Binder design against a MerR family regulator from Nitrosomonas

The site on this bacterial MerR family regulatory protein posed a problem of mixed chemistry: a largely helical strip of leucines and valines, bordered by acidic and basic side chains. A binder had to cover the hydrophobic surface while accommodating the charges beside it. All structures and binding effects described here were computed, not measured.

Target sequence: MDYDILHGIVIEESEALSLSELCQICNVEVEWIMALVNEGIFEPAGTRPEDWFFSGVALRRVLVVRHLQRDLDVNLSGAALVLELLEERNALLAKINLY

Starting binder, a 94-residue minibinder: SKEEERKEIDELAERAAERYERFLKFLKESKMDPETALKLLRIVFPAFEEVVEFVFRSEESSPEAKELLEDLMKKFQALEKEVEKKVEEEKKKQ

Co-folded model of the target and the binder:
């Protein structure tokens, strides 16, 4: 756990994952990531999927949405809403911790 | 400035209230079983509580922002009790 968390933090700071790398790390299918893009959960840069890149923020988003869908059977639109709520909380906590 | 911080905090509270209200509506309208709904509530409710605590600890937040979040807290508590009751009712049927 602690090693995986620290590893994920380093990935976030590097800010560059390809679509294939994101899928491998998160153990998800490319088609599922495409559904997240269509739902507006991601706005990747680039016109073609092979040119997209994703930040460590995107990695966290994928893991949260995967948990909501796989373990709790939440539909994609509900997962997007919950993700927004959790990210707002995380941004708030980051402001407190920066002190 | 303090005035900019107050505006930022009040806007955060208002936007959060809108989003958490949408979550409550989503949950009430969802077809998920009560046990799964309770698990989702137990993920989201603590996040809302942290937003409320942040706003309430800020001396810059307005009374209106605090009242908005208090009313929403009551809605969360009521829905949690309702879902817990449904979970207990399903256990008795089994």
């Amino acid at each position: 756990m602690d090693y995986d968390i620290l590893h994920g933090i380093v990935i976030e700071e590097s800010e560059a994952l390809s679509l294939s790398e994101l899928c491998q790390i998160c153990n998800v299918e490319v088609e599922w990531i495409m559904a997240l893009v269509n739902e507006g959960i991601f706005e990747p840069a680039g016109t073609r999927p092979e040119d997209w890149f994703f930040s460590g923020v995107a990695l966290r988003r994928v893991l949260v949405v995967r948990h909501l869908q796989r373990d709790l059977d939440v539909n994609l639109s509900g997962a997007a809403l919950v993700l927004e709520l959790l990210e707002e909380r995380n941004a708030l906590l980051a402001k407190i911790n920066l002190y | 400035s303090k005035e900019e911080e107050r505006k930022e905090i009040d806007e955060l509270a208002e936007r959060a209230a809108e989003r958490y209200e949408r979550f409550l509506k989503f949950l009430k309208e969802s077809k998920m079983d009560p046990e799964t709904a309770l698990k989702l509530l137990r993920i989201v409710f603590p996040a809302f509580e942290e937003v409320v605590e942040f706003v309430f600890r800020s001396e810059e937040s307005s009374p209106e922002a605090k009242e908005l979040l208090e009313d929403l807290m009551k809605k969360f508590q009521a829905l949690e009790k309702e879902v817990e009751k449904k979970v207990e009712e399903e256990k008795k049927k089994q």

In the starting model, the binder's first helix lay against target Val74, Gly78, Leu81, Val82 and Leu85, with salt bridges to Glu84 and Glu88. Its second helix ran from target Leu72 past Leu86 and Arg89 to Leu92 and Ile96. Each design was made from, and compared with, the best binder so far, called the reference. Mutations always refer to the binder.

Design 1. R19Y replaced a first-helix arginine that packed on target Leu85 and formed a salt bridge with Glu88. Due to this mutation, the predicted interaction was severely undermined. No reliable bound arrangement emerged. Tyrosine lacks the charge and flexibility that probably suited arginine to this acidic edge.

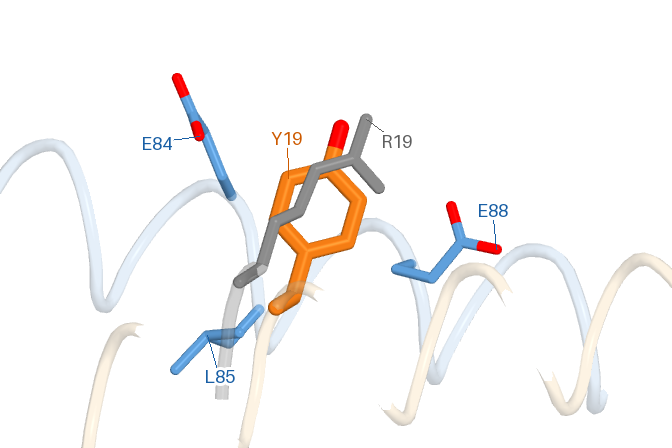
R19Y beside target Glu84, Leu85 and Glu88, with the old side chain gray, the new one orange and target residues blue. Here and below, any dashes link polar atoms that lie close in one sampled model; the text counts only contacts that most of the models share.

Design 2. A16E, L40P and A47P changed an alanine that grazed target Glu88, a leucine on target Val74 and Val82, and an alanine against target Arg89. With these in place, the binder was predicted to fall far below the reference. Its placement was uncertain. Two prolines could have disrupted the second helix, and the glutamate could have repelled Glu88, but the effects were not separated.

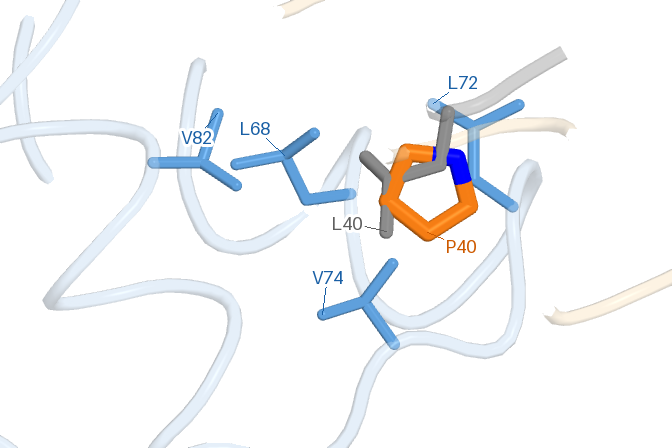
L40P with target Leu68, Leu72, Val74 and Val82.

Design 3. A47L was evaluated alone, enlarging the second-helix alanine that touched target Arg89. The result was a looser predicted binder than the reference. The model settled on no dependable complex, suggesting that extra bulk was hard to accommodate here.

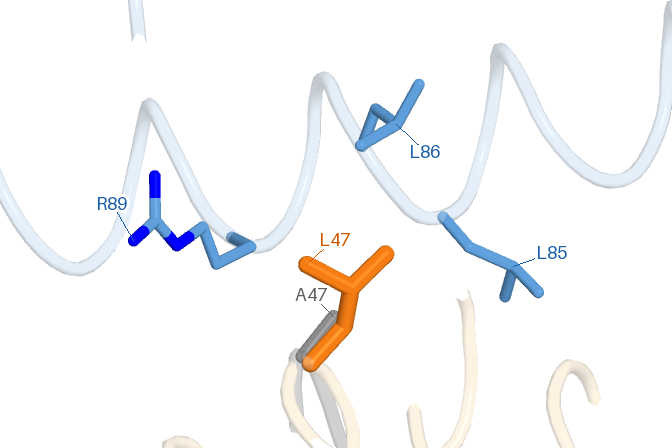
A47L with target Leu85, Leu86 and Arg89.

Design 4. K39E and F54Y altered a lysine on target Leu72 and a phenylalanine on target Leu92 and Ile96, both in the second helix. Due to the pair, the modelled interaction was reinforced, and this design became the reference. Both new residues kept the same partners, so the contacts did not explain the gain, and neither mutation could be credited alone.

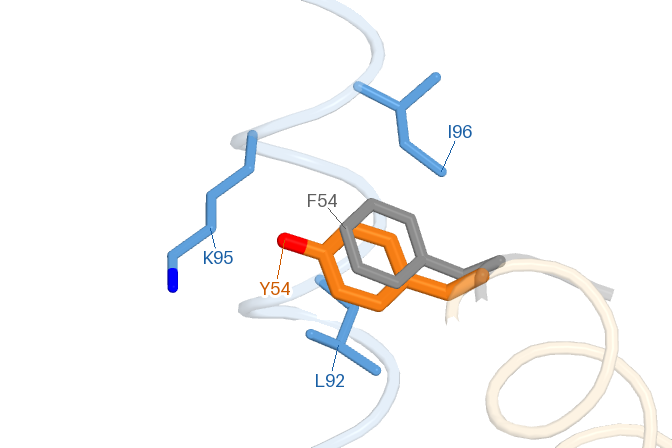
F54Y with target Leu92, Lys95 and Ile96.

Design 5. I43L swapped the second-helix isoleucine on target Leu86 for its isomer. With leucine in place, the binder underperformed the reference in the prediction. The contact with Leu86 remained, leaving no obvious cause. Isoleucine's branch near the backbone may simply have fitted better.

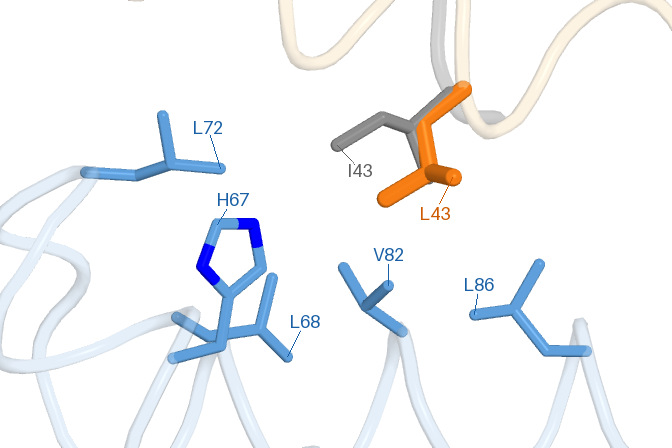
I43L with target His67, Leu68, Leu72, Val82 and Leu86.

Design 6. I43T, A47R and E50H were evaluated together, replacing the isoleucine on target Leu86 and the alanine and glutamate against target Arg89, the latter in a salt bridge. The binder was predicted to be far looser than the reference. It could not be placed with confidence. Reduced hydrophobic cover, and a positive charge brought near Arg89 as a negative one was removed, were plausible contributors.

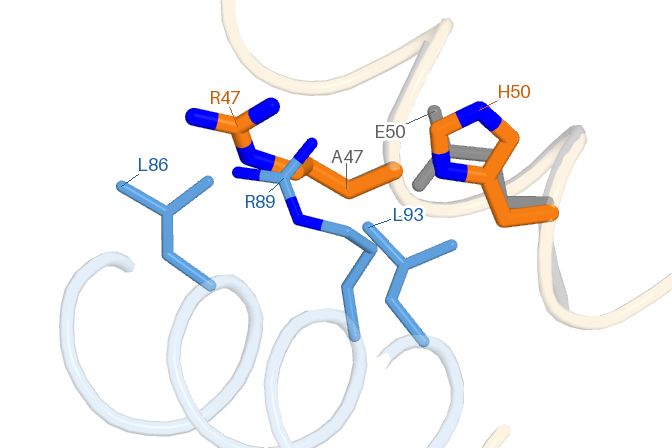
A47R and E50H, overlaid on the earlier design's pose, with target Leu86, Arg89 and Leu93.

Design 7. A47N put a polar amide in place of the alanine touching target Arg89. Due to this mutation, the computed interaction was greatly weakened. No trustworthy complex was obtained. As with leucine, size was a likely problem, perhaps compounded by asparagine's low helix propensity and the cost of burying an amide.

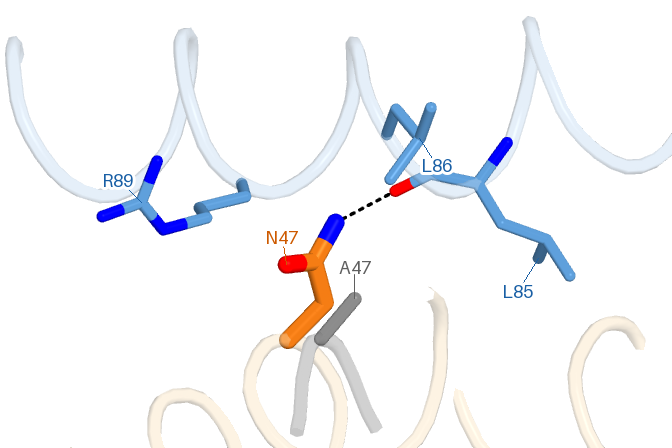
A47N with target Leu85, Leu86 and Arg89.

Design 8. F26Y added a hydroxyl to the first-helix ring that rested on target Val74 and Gly78. With tyrosine in place, the binder was predicted to outperform the reference, and replaced it. The ring kept both contacts and also reached target Asn75, forming a hydrogen bond to its backbone. The gain probably came from satisfying a polar group in that loop without giving up packing.

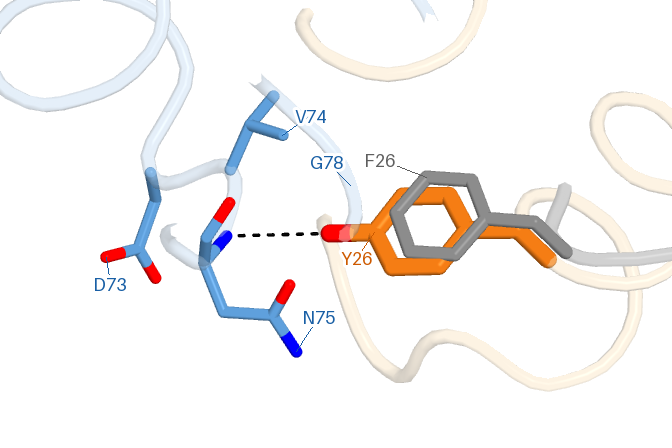
F26Y with target Asp73, Val74, Asn75 and Gly78.

Design 9. M32L changed a loop methionine that only brushed target Leu72, Asp73 and Val74. The resulting binder was expected to hold about as tightly as the reference, which was retained. Leucine packed on Asp73, but a hydrophobic contact with a charged residue apparently offered little.

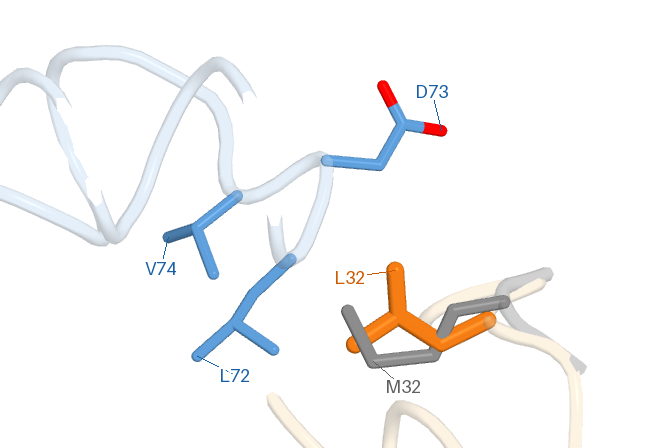
M32L with target Leu72, Asp73 and Val74.

Design 10. R19H, F23M and Y54Q replaced the arginine bridging to target Glu88, the phenylalanine on target Val82 and Leu85, and the tyrosine on target Leu92. Due to these mutations, the predicted interaction was badly undermined. Binder His19 hydrogen-bonded to target Glu84, Met23 touched target Leu81, Val82 and Leu85, and Gln54 moved to target Leu93. The binder shifted, gaining contacts through its Leu12 and Arg15 while its second helix lost packing on target Leu72, Val82 and Leu86. The new contacts apparently could not compensate for that loss.

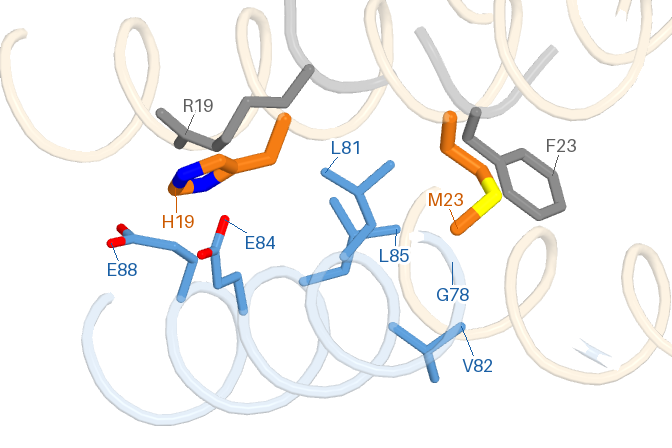
R19H and F23M with target Gly78, Leu81, Val82, Glu84, Leu85 and Glu88.

Design 11. F23V, Y26H and E50D shrank the phenylalanine on target Val82 and Leu85, the tyrosine bonded to target Asn75, and the glutamate paired with target Arg89. With all three in place, the binder roughly matched the reference in the prediction and was not carried forward. Binder Val23 touched only target Leu81, and His26 had no lasting contact. Asp50 kept the salt bridge and reached target Leu93, while binder Val51 and Tyr54 gained target Arg89 and Lys95, respectively. Gains along the second helix may have offset losses along the first.

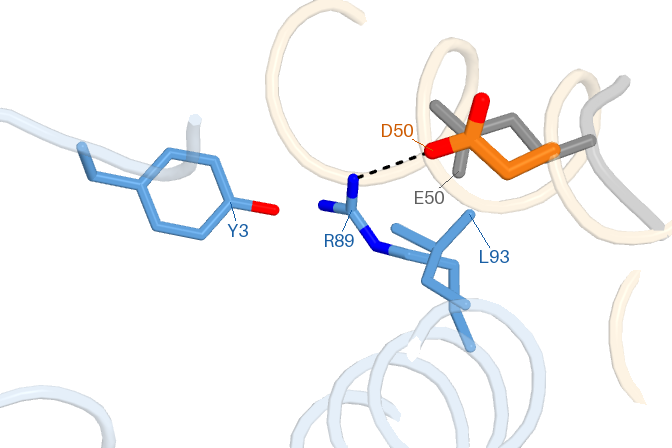
E50D with target Tyr3, Arg89 and Leu93.

Design 12. R42S, V44L and A47Q were evaluated in the second helix, at an arginine with no persistent target contact, the valine on target Val82 and the alanine against target Arg89. The result was a much looser predicted binder than the reference. Its position was unresolved. Enlarging two close-packed residues may have caused crowding, although no single mutation could be blamed.

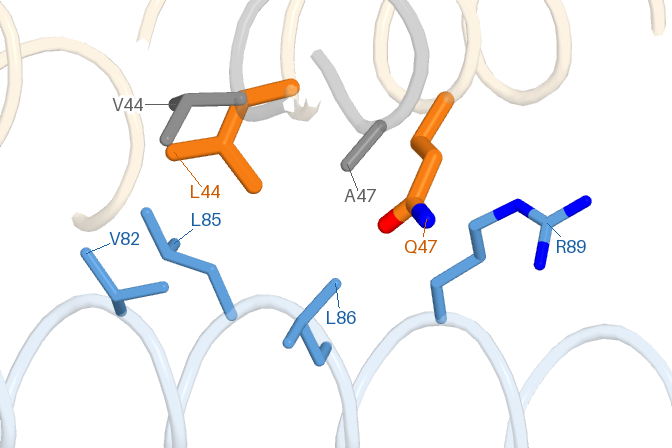
V44L and A47Q with target Val82, Leu85, Leu86 and Arg89.

Design 13. A16K lengthened the first-helix alanine that lay just within reach of target Glu88. Due to this mutation, the modelled interaction was sharply weakened. No convincing complex formed, despite the apparent opportunity for a salt bridge. Lysine may have been too long for the space or too close to the binder's own Arg19.

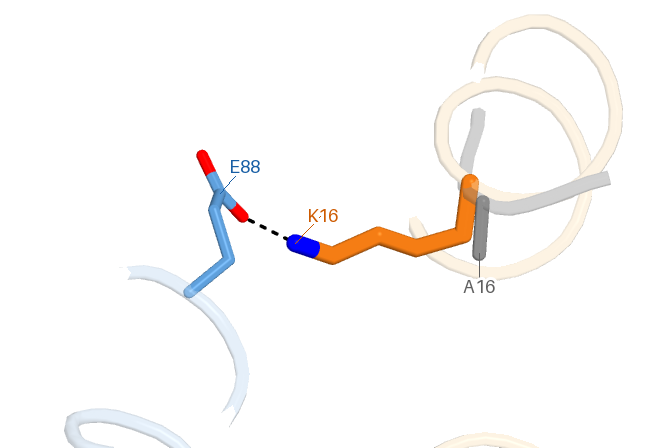
A16K with target Glu88.

Design 14. L40A trimmed the second-helix leucine that packed on target Leu72 and Val74. With alanine in place, the binder was predicted to perform far worse than the reference. The model found no dependable placement. Alanine favors helices, so lost hydrophobic packing was a likelier cause than a damaged backbone.

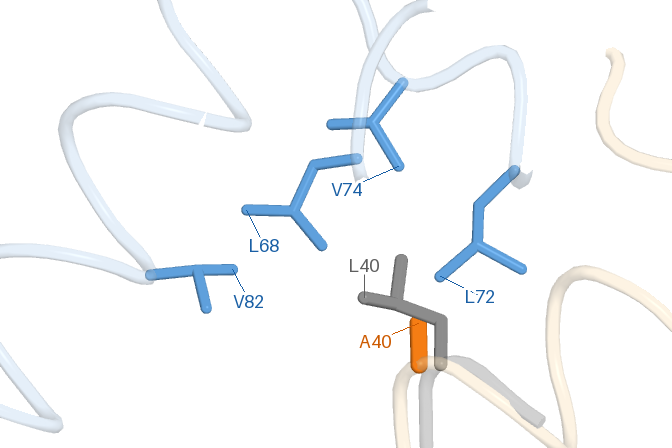
L40A with target Leu68, Leu72, Val74 and Val82.

Design 15. R19I, E39R and R42Q replaced the arginine paired with target Glu88, the glutamate on target Leu72, and an arginine without a steady partner. The resulting binder was computed to be looser than the reference. Binder Ile19 packed on target Glu84, Leu85 and Glu88, Arg39 stayed on Leu72, and Gln42 made no lasting contact. Binder Arg15 took over the salt bridge and Val44 reached Leu85, but packing of Ile43 on target Leu86 and of Glu50 on target Arg89 was lost, which may have outweighed those gains.

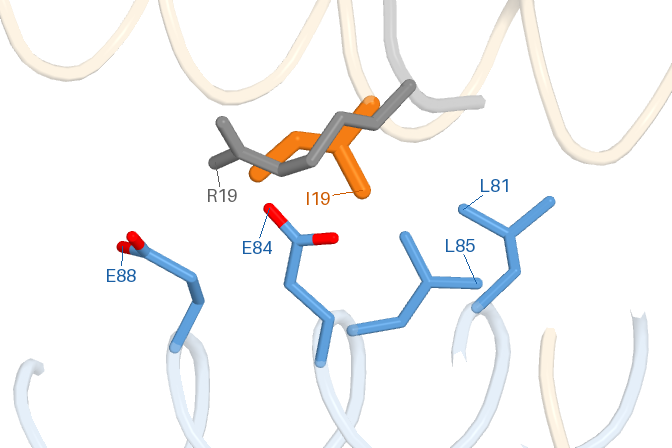
R19I with target Leu81, Glu84, Leu85 and Glu88.

Design 16. A16S, Y26M and A47L changed the alanine near target Glu88, the tyrosine on the target's Val74–Asn75 loop and Gly78, and the alanine against target Arg89. Due to this combination, the predicted interaction was undermined. Binder Ser16 hydrogen-bonded to Glu88, while Met26 kept only Gly78. Binder Leu47 touched target Leu85, Leu86 and Arg89, but Ile43 lost Leu86 and Arg19 lost target Glu84. The larger residue at 47 may have displaced its neighbor, though the lost loop contacts could also have mattered.

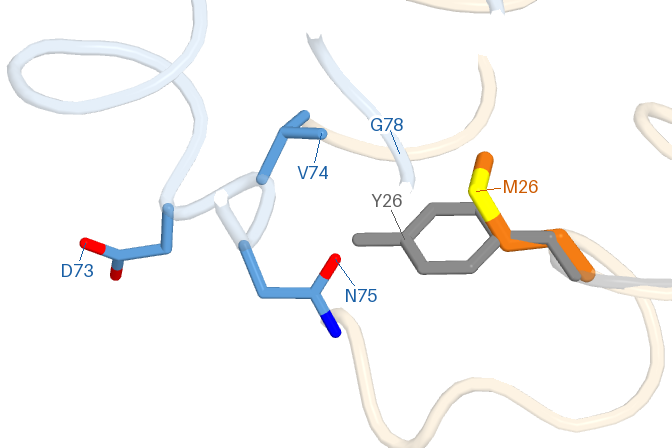
Y26M with target Asp73, Val74, Asn75 and Gly78.

Design 17. K31P, T36K and A78K altered a loop lysine, a second-helix threonine and a third-helix alanine, of which only the threonine steadily touched the target, at Leu72. With these in place, the binder outperformed the reference in the prediction and succeeded it. Binder Lys36 kept Leu72 and added a salt bridge to target Asp73. Binder Met32 also settled on Leu72, while Arg19 lost its packing on target Glu84. The salt bridge was a plausible contributor, but binder Pro31 and Lys78, though without steady contacts, could have helped indirectly.

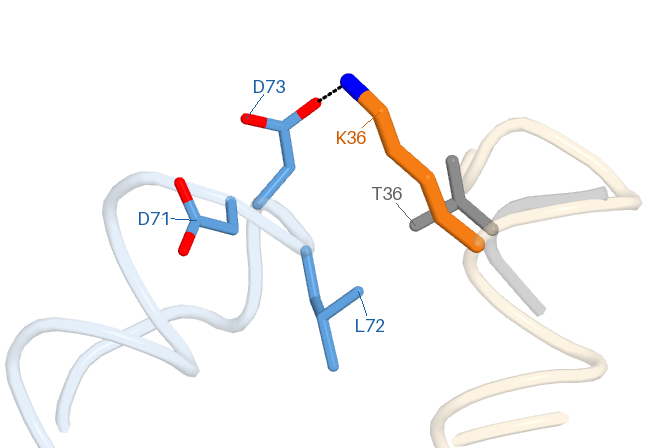
T36K with target Asp71, Leu72 and Asp73.

Design 18. Y20M, E50V and L72V were evaluated, replacing the tyrosine on target Leu85, the glutamate paired with target Arg89, and a third-helix leucine outside the interface. Predicted binding was about as tight as for the reference, which stayed. Binder Met20 only grazed Leu85, and Val50 packed on target Arg89 and Leu93 without a salt bridge. New contacts from binder Leu12 and Arg15 to target Glu88, and from Arg19 to target Glu84, may have compensated.

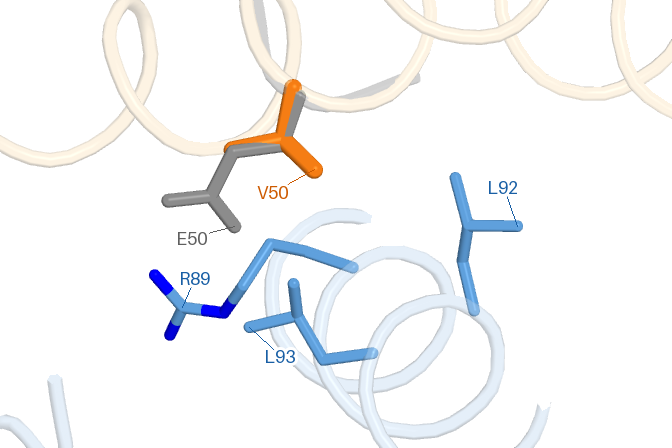
E50V with target Arg89, Leu92 and Leu93.

Design 19. K74R exchanged basic residues in the binder's third helix, where the lysine had no steady target contact. The predicted interaction was essentially undisturbed, and the reference was kept. Arginine made no lasting contact either, as expected of a conservative change away from the interface.

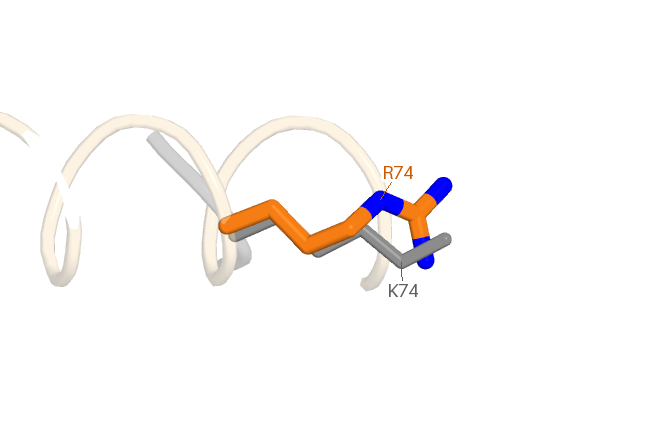
K74R, with no target residue near enough to be drawn.

The best binder overall was design 17, carrying F26Y, K31P, T36K, K39E, F54Y and A78K. It was predicted to bind far better than the starting binder, with a confidently modelled interface.

Final sequence: SKEEERKEIDELAERAAERYERFLKYLKESPMDPEKALELLRIVFPAFEEVVEYVFRSEESSPEAKELLEDLMKKFQKLEKEVEKKVEEEKKKQ

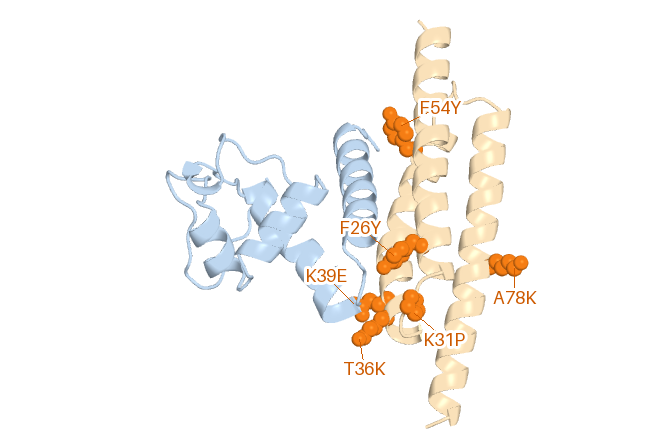
The final complex, with the target pale blue, the binder pale orange and side chains that differ from the start as orange spheres.

The predictions favored a hydrophobic center that matched the target's shape closely: binder Leu40 on target Leu72, Val74 and Val82, Ile43 on target Leu86, and a small Ala47 against target Arg89. Binder Phe23 and Val44 completed the cover of target Val82, and Val51 and Tyr54 extended the packing to target Leu92.

At the edges, they favored side chains that combined packing with a polar partner: binder Arg19 with target Glu88, Tyr26 with the backbone of target Asn75 and, as part of a combination, Lys36 with target Asp73. Binder positions 20, 23, 26 and 50 tolerated substitution in designs that gained contacts elsewhere, so neither the Asn75 hydrogen bond nor the Arg89 salt bridge appeared indispensable.

The changes to avoid were shrinking binder Leu40, reshaping Ile43, enlarging Ala47, and placing lysine at 16 or tyrosine at 19. New peripheral contacts never made up for predicted binding lost in designs where Ile43 came away from target Leu86.